# Mutating a minibinder against a CENP-V/GFA domain-containing protein

The target is a CENP-V/GFA domain-containing protein from leotiomyceta.

Target sequence: MATKAGGCLCGGVRYETWGEPIDKSVCHCPWCKKLSGAVYASQIVVHKDNYRVTKGTPKYFSFEHQGGRYGNWFCETCGSTVGRDASPFPDVRVIKLGTLDNLEDINWAKPQREIYTDARVSWVPSFDYCAQVPQLTTEVGLEREGTKA

Starting binder: GAKEIEKLKKSNDPDKEDKLYNLLNILALMAFYATKYAKLGFPSKDPKEELKLFKKIYKESEKIYKEKKLSKKVKKALDELKKEIKKYEAELNQ

Modelled complex:
């Protein structure tokens, strides 16, 4: 598969990805909503060895939840998320589709499943081409270290 | 995973059901990704041990569900985890 390029809004952080993703999905969980500033997130999940930062050094933010660490690499200049990881899934990198450069790469990444659909915002219809995976988090908003949702 | 289940077995925490529910959802996703990686030629370091761990956590979680008479949402999460474990086992056995 051809290499796909992406990066942050300002161009200061760039990455490349390649190979077959293990997941192409829409996530409705509250964490994805907060991190994206959108009512859901669109993403692909690739093996960590199929992703590399090619320019700049993203900043890292993480939080803990039930023994897991959930992280977000982002451009400190413009705020764009250029990758995510999580300790329960040590071999993955999550790429937010809106950071891919080319529309054809975004179109290629058409989601195949929606996850956390019990948290779907009421006025957003389901995507009929996606498998529906009902998962409802009982947490409202994200907790930082020392607090609980 | 397994450490968090052991904590829940010993806890009288009033949000124990929600914590178990969230943990089961994450474990089902872990099993889903394990299956996908095995199909793509990126198997875990020790897939049989990983499968054993998924099964152990399922069994202990099912016991908690029954003993504490937890809600239907936990039952749905258990069923989903069981389904993903079966898929992973089938992938490893072919």
């Amino acid at each position: 598969m051809a290499t796909k390029a992406g990066g942050c809004l300002c161009g200061g952080v760039r990455y490349e990805t390649w190979g077959e993703p293990i997941d192409k999905s829409v996530c409705h969980c509250p964490w994805c909503k907060k991190l994206s500033g959108a009512v859901y997130a669109s993403q692909i999940v690739v093996h960590k060895d199929n992703y590399r930062v090619t320019k700049g050094t993203p900043k890292y933010f993480s939080f803990e939840h039930q023994g897991g660490r959930y992280g977000n690499w982002f451009c400190e200049t413009c705020g764009s998320t250029v990758g995510r990881d999580a300790s329960p899934f040590p071999d993955v990198r999550v790429i937010k589709l809106g950071t891919l450069d080319n529309l054809e790469d975004i179109n290629w990444a058409k989601p195949q499943r929606e996850i956390y659909t019990d948290a779907r915002v009421s006025w957003v219809p389901s995507f009929d081409y996606c498998a529906q995976v009902p998962q409802l988090t009982t947490e409202v908003g994200l907790e930082r270290e020392g607090t609980k949702a | 995973g397994a450490k968090e289940i052991e904590k829940l077995k010993k806890s009288n925490d009033p949000d124990k059901e929600d914590k178990l529910y969230n943990l089961l959802n994450i474990l089902a996703l872990m099993a889903f990704y394990a299956t996908k990686y095995a199909k793509l030629g990126f198997p875990s370091k020790d897939p049989k041990e990983e499968l054993k761990l998924f099964k152990k956590i399922y069994k202990e979680s099912e016991k908690i569900y029954k003993e504490k008479k937890l809600s239907k949402k936990v039952k749905k999460a258990l069923d989903e985890l069981k389904k993903e474990i079966k898929k992973y086992e089938a992938e490893l056995n072919q």

Every structure and change in binding described here is a computed prediction rather than a measurement.

## Variant 1

Q: With E4K, K19M and K36V, is the binder predicted to bind less or more avidly than the starting design?

A: Less avidly. Originally, binder Glu4 and Lys19 rest against target Gln66, Lys19 adding a backbone hydrogen bond, while binder Lys36 lies against target Ile22. The variant cannot be placed reliably on the target, and no single mutation can be blamed. The starting design stays.

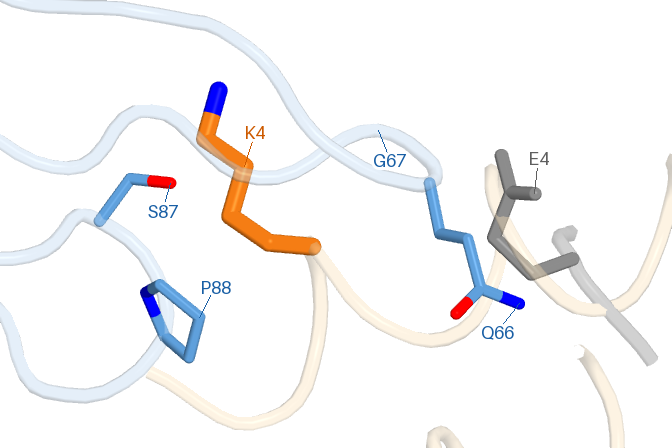
E4K overlaid on the earlier pose near target Gln66 and Pro88, with the old side chain gray, the new one orange and target residues blue. These views use one predicted model apiece and draw its polar contacts as dashes; some don't hold up in repeat predictions, and the text doesn't count them.

## Variant 2

Q: Do D18Y, I26W and M30F make a better or a worse predicted binder?

A: A worse one, so they are dropped. In the binder's second helix, Asp18 meets target Thr138, Ile26 meets target Pro88, and Met30 meets target Pro88 and Phe89. Three aromatic replacements may crowd these loops, but no dependable pose emerges to show it.

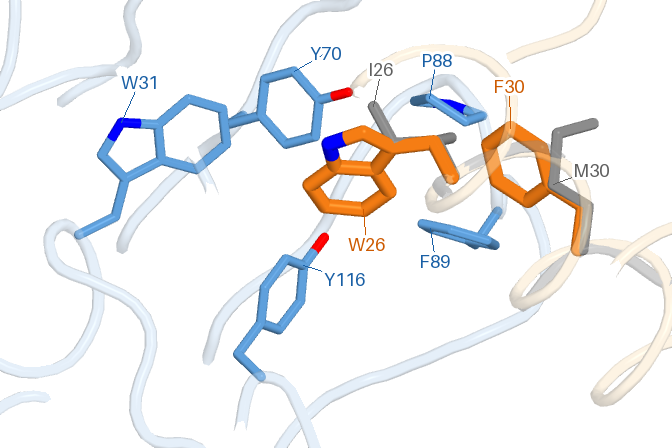
I26W and M30F overlaid on the earlier pose, near target Tyr70, Pro88 and Phe89.

## Variant 3

Q: What's the likely effect of D18K?

A: Likely no real change in predicted binding, and it is not kept. Binder Lys18 loses the aspartate's contact with target Thr138, the pose shifts, and binder Tyr21 gives up its packing and hydrogen bond with target Leu136. These contacts appear dispensable.

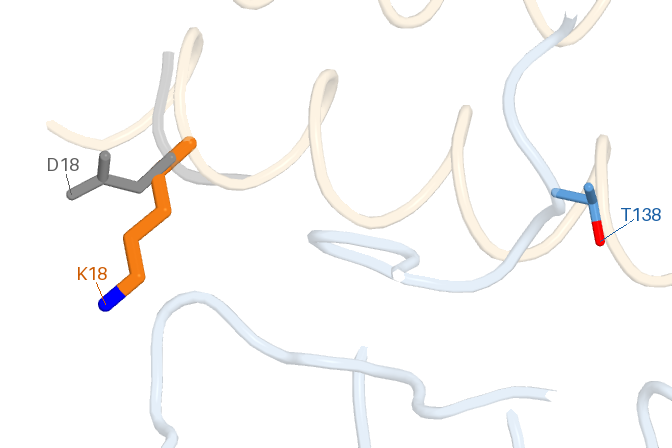
D18K with target Thr138.

## Variant 4

Q: Does D18H strengthen predicted binding?

A: No, it stays about the same, so Asp18 remains. Where the aspartate meets target Thr138, the histidine only grazes target Val140 and Arg144. Binder Tyr21 again leaves target Leu136, and binder Glu4 leaves target Gln66, at no evident cost.

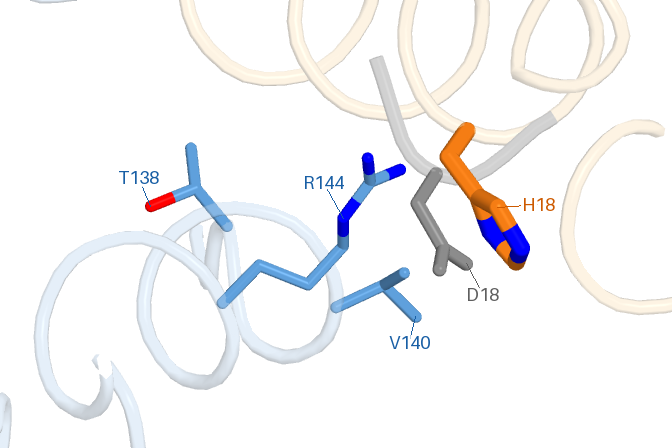
D18H with target Thr138, Val140 and Arg144.

## Variant 5

Q: Is the E4Q, Y21W and F42K variant expected to bind less or more avidly than the best design so far?

A: About equally, and it is set aside. Binder Gln4 hydrogen-bonds to the backbone of target Gln66. Binder Trp21 trades tyrosine's hydrogen bond for broader packing along target Gln135, Leu136 and Thr137, while Lys42, like the phenylalanine, touches target His47. Binder Tyr33 loses its hydrogen bond to target Asp23, so gains and losses may cancel.

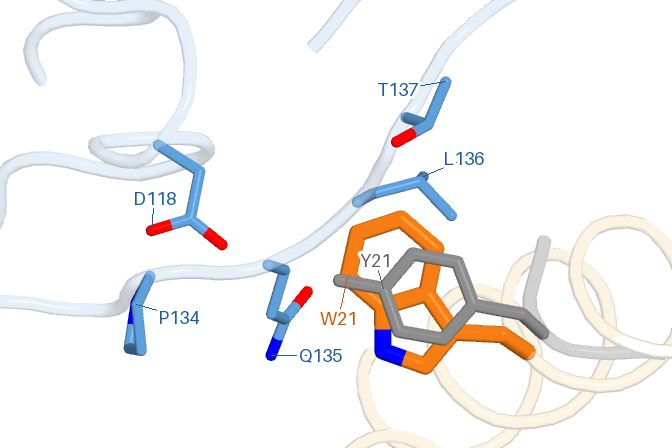
Y21W with target Gln135, Leu136 and Thr137.

## Variant 6

Q: Does F42S give a better or a worse binder in the prediction?

A: Neither; it stays comparable and is not adopted. The small serine in this binder loop loses phenylalanine's contact with target His47. The pose shifts, bringing binder Ile26 onto target Phe89 and removing some contacts with target Gln66. A ring at position 42 seems unnecessary.

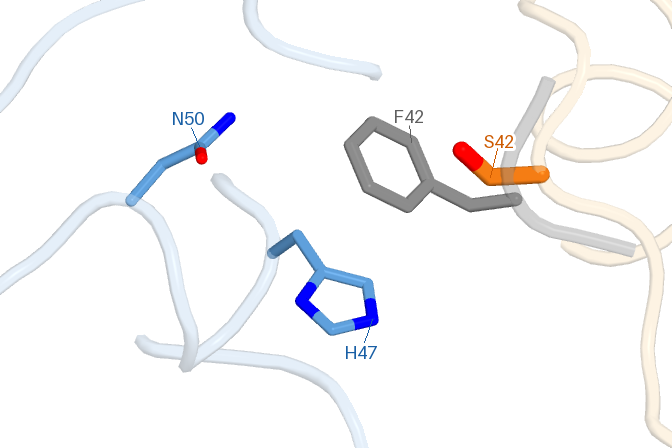
F42S with target His47 and Asn50.

## Variant 7

Q: What effect is expected from N12Y?

A: A predicted gain in binding, and N12Y is carried forward. Neither asparagine nor tyrosine at this binder loop position touches the target consistently, so direct contact does not explain it. The effect may be indirect: in the binder's first helix, Glu4 moves from target Gln66 to Pro90, and Leu8 gains target Gly67 and Pro88.

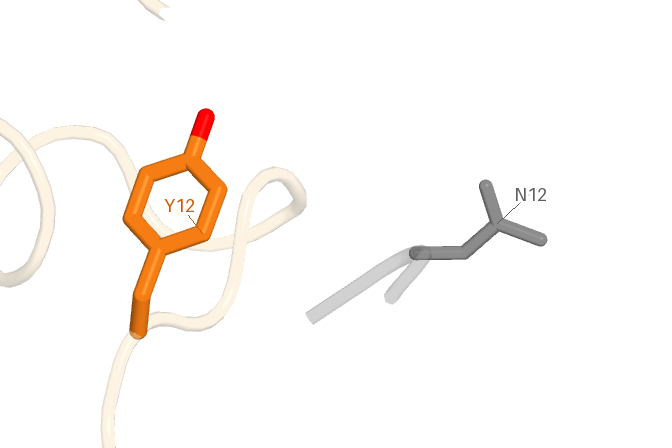
N12Y with the old binder overlaid on the new pose and no target residue near enough to draw.

## Variant 8

Q: Does L8M strengthen binding in the model?

A: No, it stays level with the N12Y design, and Leu8 remains. Both hydrophobic side chains reach from the binder's first helix to target Gly67 and Pro88, apparently doing the same job.

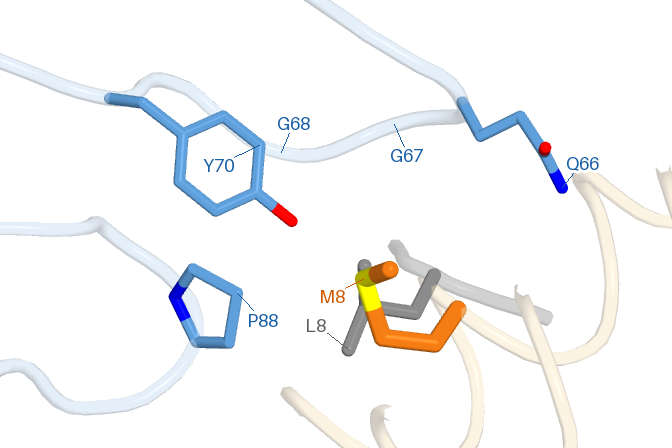
L8M with target Gly67 and Pro88.

## Variant 9

Q: Is the E4M variant predicted to bind less or more avidly?

A: About equally, so Glu4 stays. The binder's glutamate lies against target Pro88 and Pro90, and methionine against target Ser87 and Pro88. Removing the charge seems merely to exchange one loop contact for another.

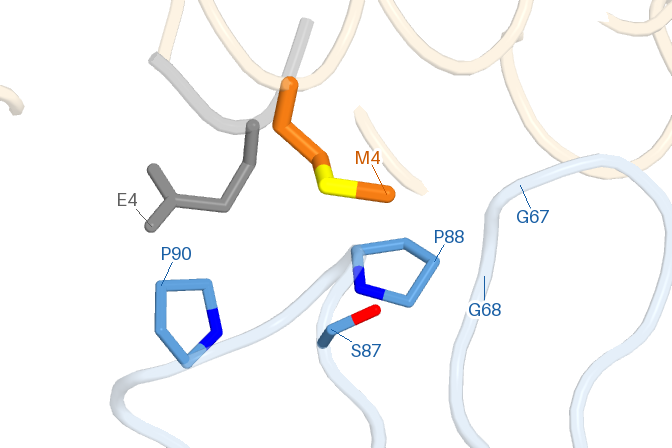
E4M with target Ser87, Pro88 and Pro90.

## Variant 10

Q: Does Y33E make this a better or a worse predicted binder?

A: A far worse one, and Tyr33 is retained. From the binder's second helix, the tyrosine nestles among target Ile22, Asp23, Val45 and Phe89 and hydrogen-bonds to Asp23. Glutamate yields no trustworthy pose. Plausibly, it leaves a largely hydrophobic patch uncovered while setting a negative charge beside the aspartate.

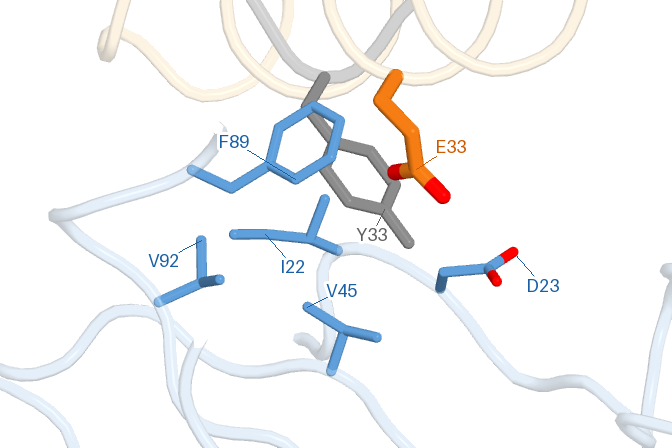
Y33E with target Ile22, Asp23, Val45 and Phe89.

## Variant 11

Q: What's the likely effect of N22E?

A: A gain in predicted binding, so N22E joins N12Y. In the binder's second helix, Asn22 rests on target Gln66, whereas Glu22 contacts and hydrogen-bonds to target His65. The longer, acidic side chain may suit that histidine. Binder Tyr12 also gains target Gln66, although binder Ser11 loses its hydrogen bond there.

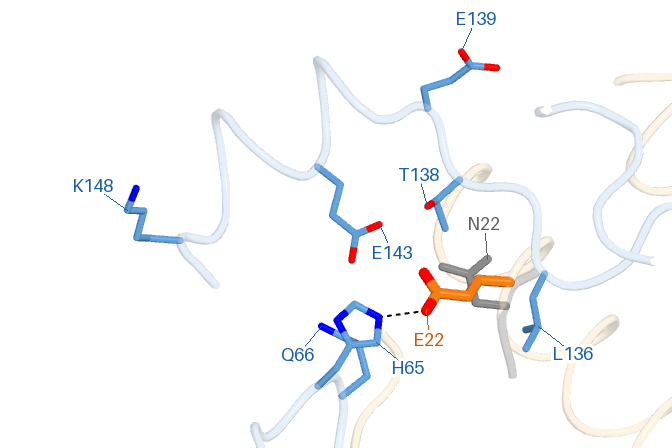
N22E with target His65 and Gln66.

## Variant 12

Q: Does K7Q strengthen computed binding?

A: No, it stays about the same, and the best design so far is unchanged. Lys7, in the binder's first helix, leans on target Gly67, which glutamine only brushes. Binder Met30 also loses target Pro88, with little apparent consequence.

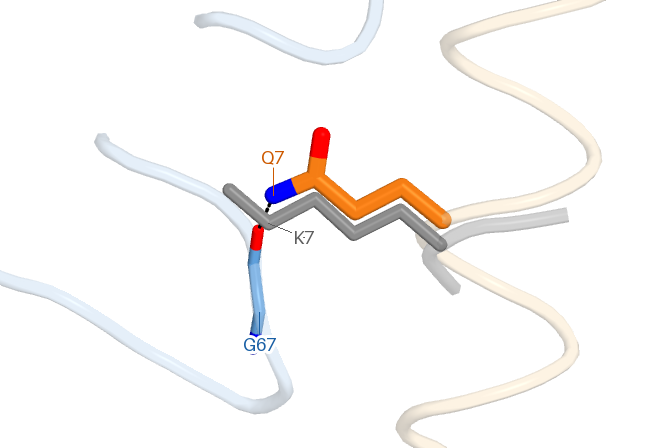
K7Q with target Gly67.

## Variant 13

Q: With Y21W, I26N and F32Y, is the binder expected to bind less or more avidly?

A: Far less avidly, and all three are dropped. Binder Trp21 gains packing against target Gln135 and Thr137, and Tyr32 adds a hydrogen bond to target Arg113. However, binder Ile26 sits against target Pro88, Phe89 and Leu136, while Asn26 scarcely reaches the last two. A polar residue in this hydrophobic spot is a plausible cause, though I26N is not tested alone.

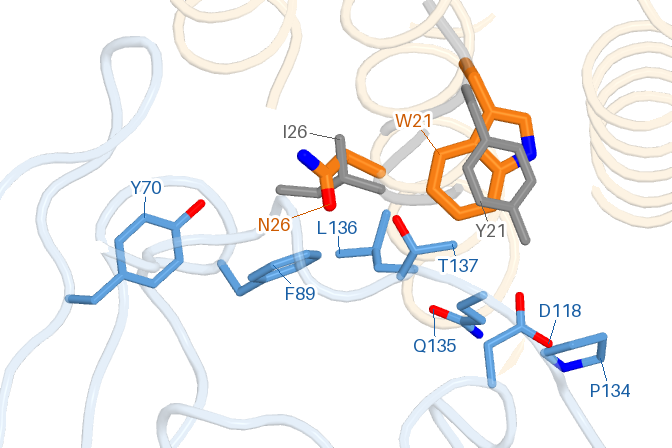
Y21W and I26N with target Phe89, Gln135, Leu136 and Thr137.

## Variant 14

Q: Do K7Q, Y37L and F42K give a better or a worse binder in the model?

A: A better one, and all three are carried forward. Leu37, in the binder's second helix, keeps tyrosine's packing against target Ile22, His47 and Val92 without its hydrogen bond to the backbone of target Asp91. Binder Gln7 and Lys42 preserve contacts with target Gly67 and His47, respectively. K7Q alone is neutral, as is an earlier combination containing F42K. That hints at Y37L, but the credit belongs to the set.

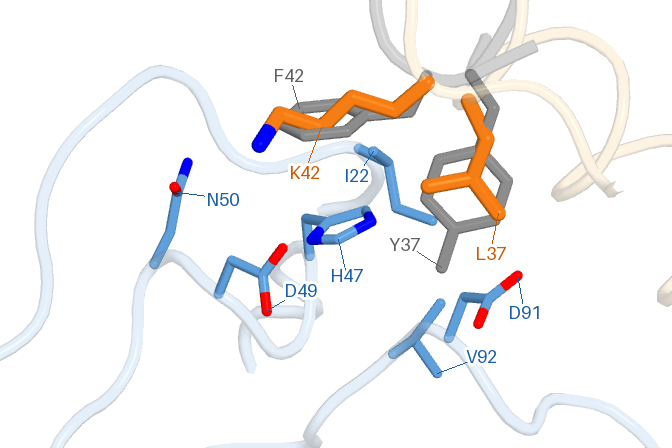
Y37L and F42K with target Ile22, His47, Asp91 and Val92.

## Variant 15

Q: What is F32Y likely to do on its own?

A: Little to predicted binding, so Phe32 stays. Either ring on the binder's second helix lies against target Asp23 and Arg113. Nearby in the interface, binder Lys19 gains a hydrogen bond to target Gln66 as binder Tyr12 leaves it. This suggests F32Y does not drive the loss in variant 13, although the surrounding design differs.

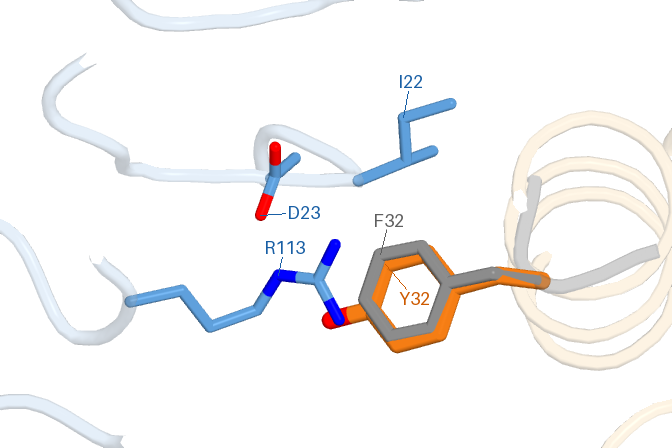
F32Y with target Ile22, Asp23 and Arg113.

## Variant 16

Q: Do Y12V, K19Q and E22N strengthen predicted binding?

A: No, it stays about the same, and none is kept. Binder Val12 only skims target Gln66, but Gln19 adds a backbone hydrogen bond to it, and Asn22 bonds to it instead of target His65. Binder Ser11 gains a hydrogen bond to the backbone of target Gly67. These bonds may compensate for losing Tyr12 and Glu22.

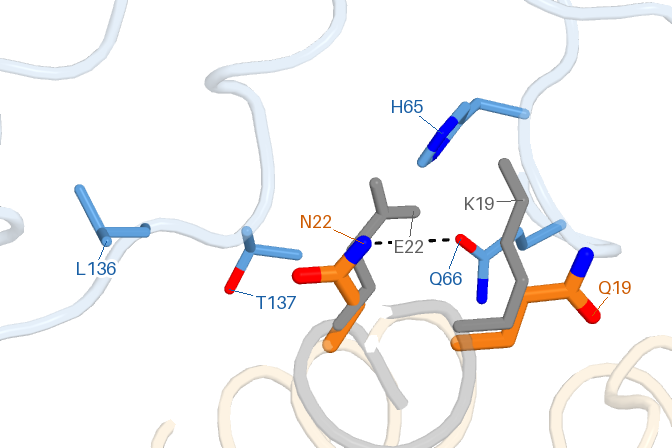
E22N and K19Q with target His65 and Gln66.

## What this target wants

The best design overall is variant 14, carrying K7Q, N12Y, N22E, Y37L and F42K. It is predicted to bind far better than the start, with a confidently modelled interface.

Final binder: GAKEIEQLKKSYDPDKEDKLYELLNILALMAFYATKLAKLGKPSKDPKEELKLFKKIYKESEKIYKEKKLSKKVKKALDELKKEIKKYEAELNQ

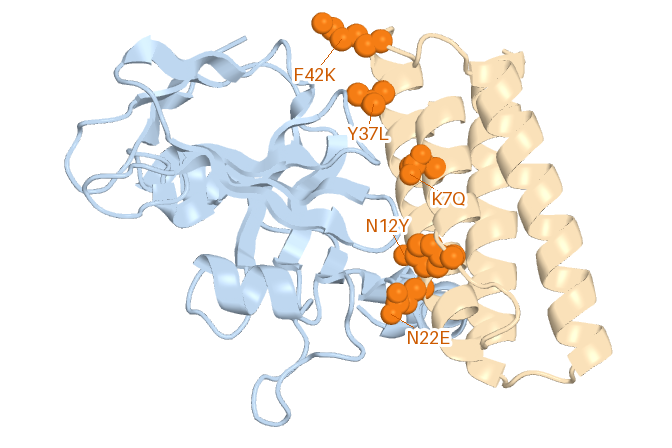
The final complex, with the target pale blue, the binder pale orange and side chains that differ from the start as orange spheres.

The predictions favor a mostly hydrophobic face on the binder's second helix. Tyr33 has the clearest support, covering target Ile22, Val45 and Phe89 while hydrogen-bonding to target Asp23. Medium-sized nonpolar side chains at binder positions 26, 29 and 30 cover the target's Pro88–Phe89 loop. Leucine suits position 37, against target Ile22, His47 and Val92, and either phenylalanine or tyrosine serves at 32.

Around target His65 and Gln66, they favor hydrogen-bonding partners: binder Glu22 accompanied by Tyr12, or comparably Asn22 with Gln19 and Val12. Binder positions 4, 7, 8, 18 and 42 tolerate the single substitutions tried.

The predictions argue against glutamate at binder position 33. Less certainly, since those mutations come in groups, they also argue against a small polar residue at 26, bulky aromatics at 26 and 30, and combining E4K, K19M and K36V.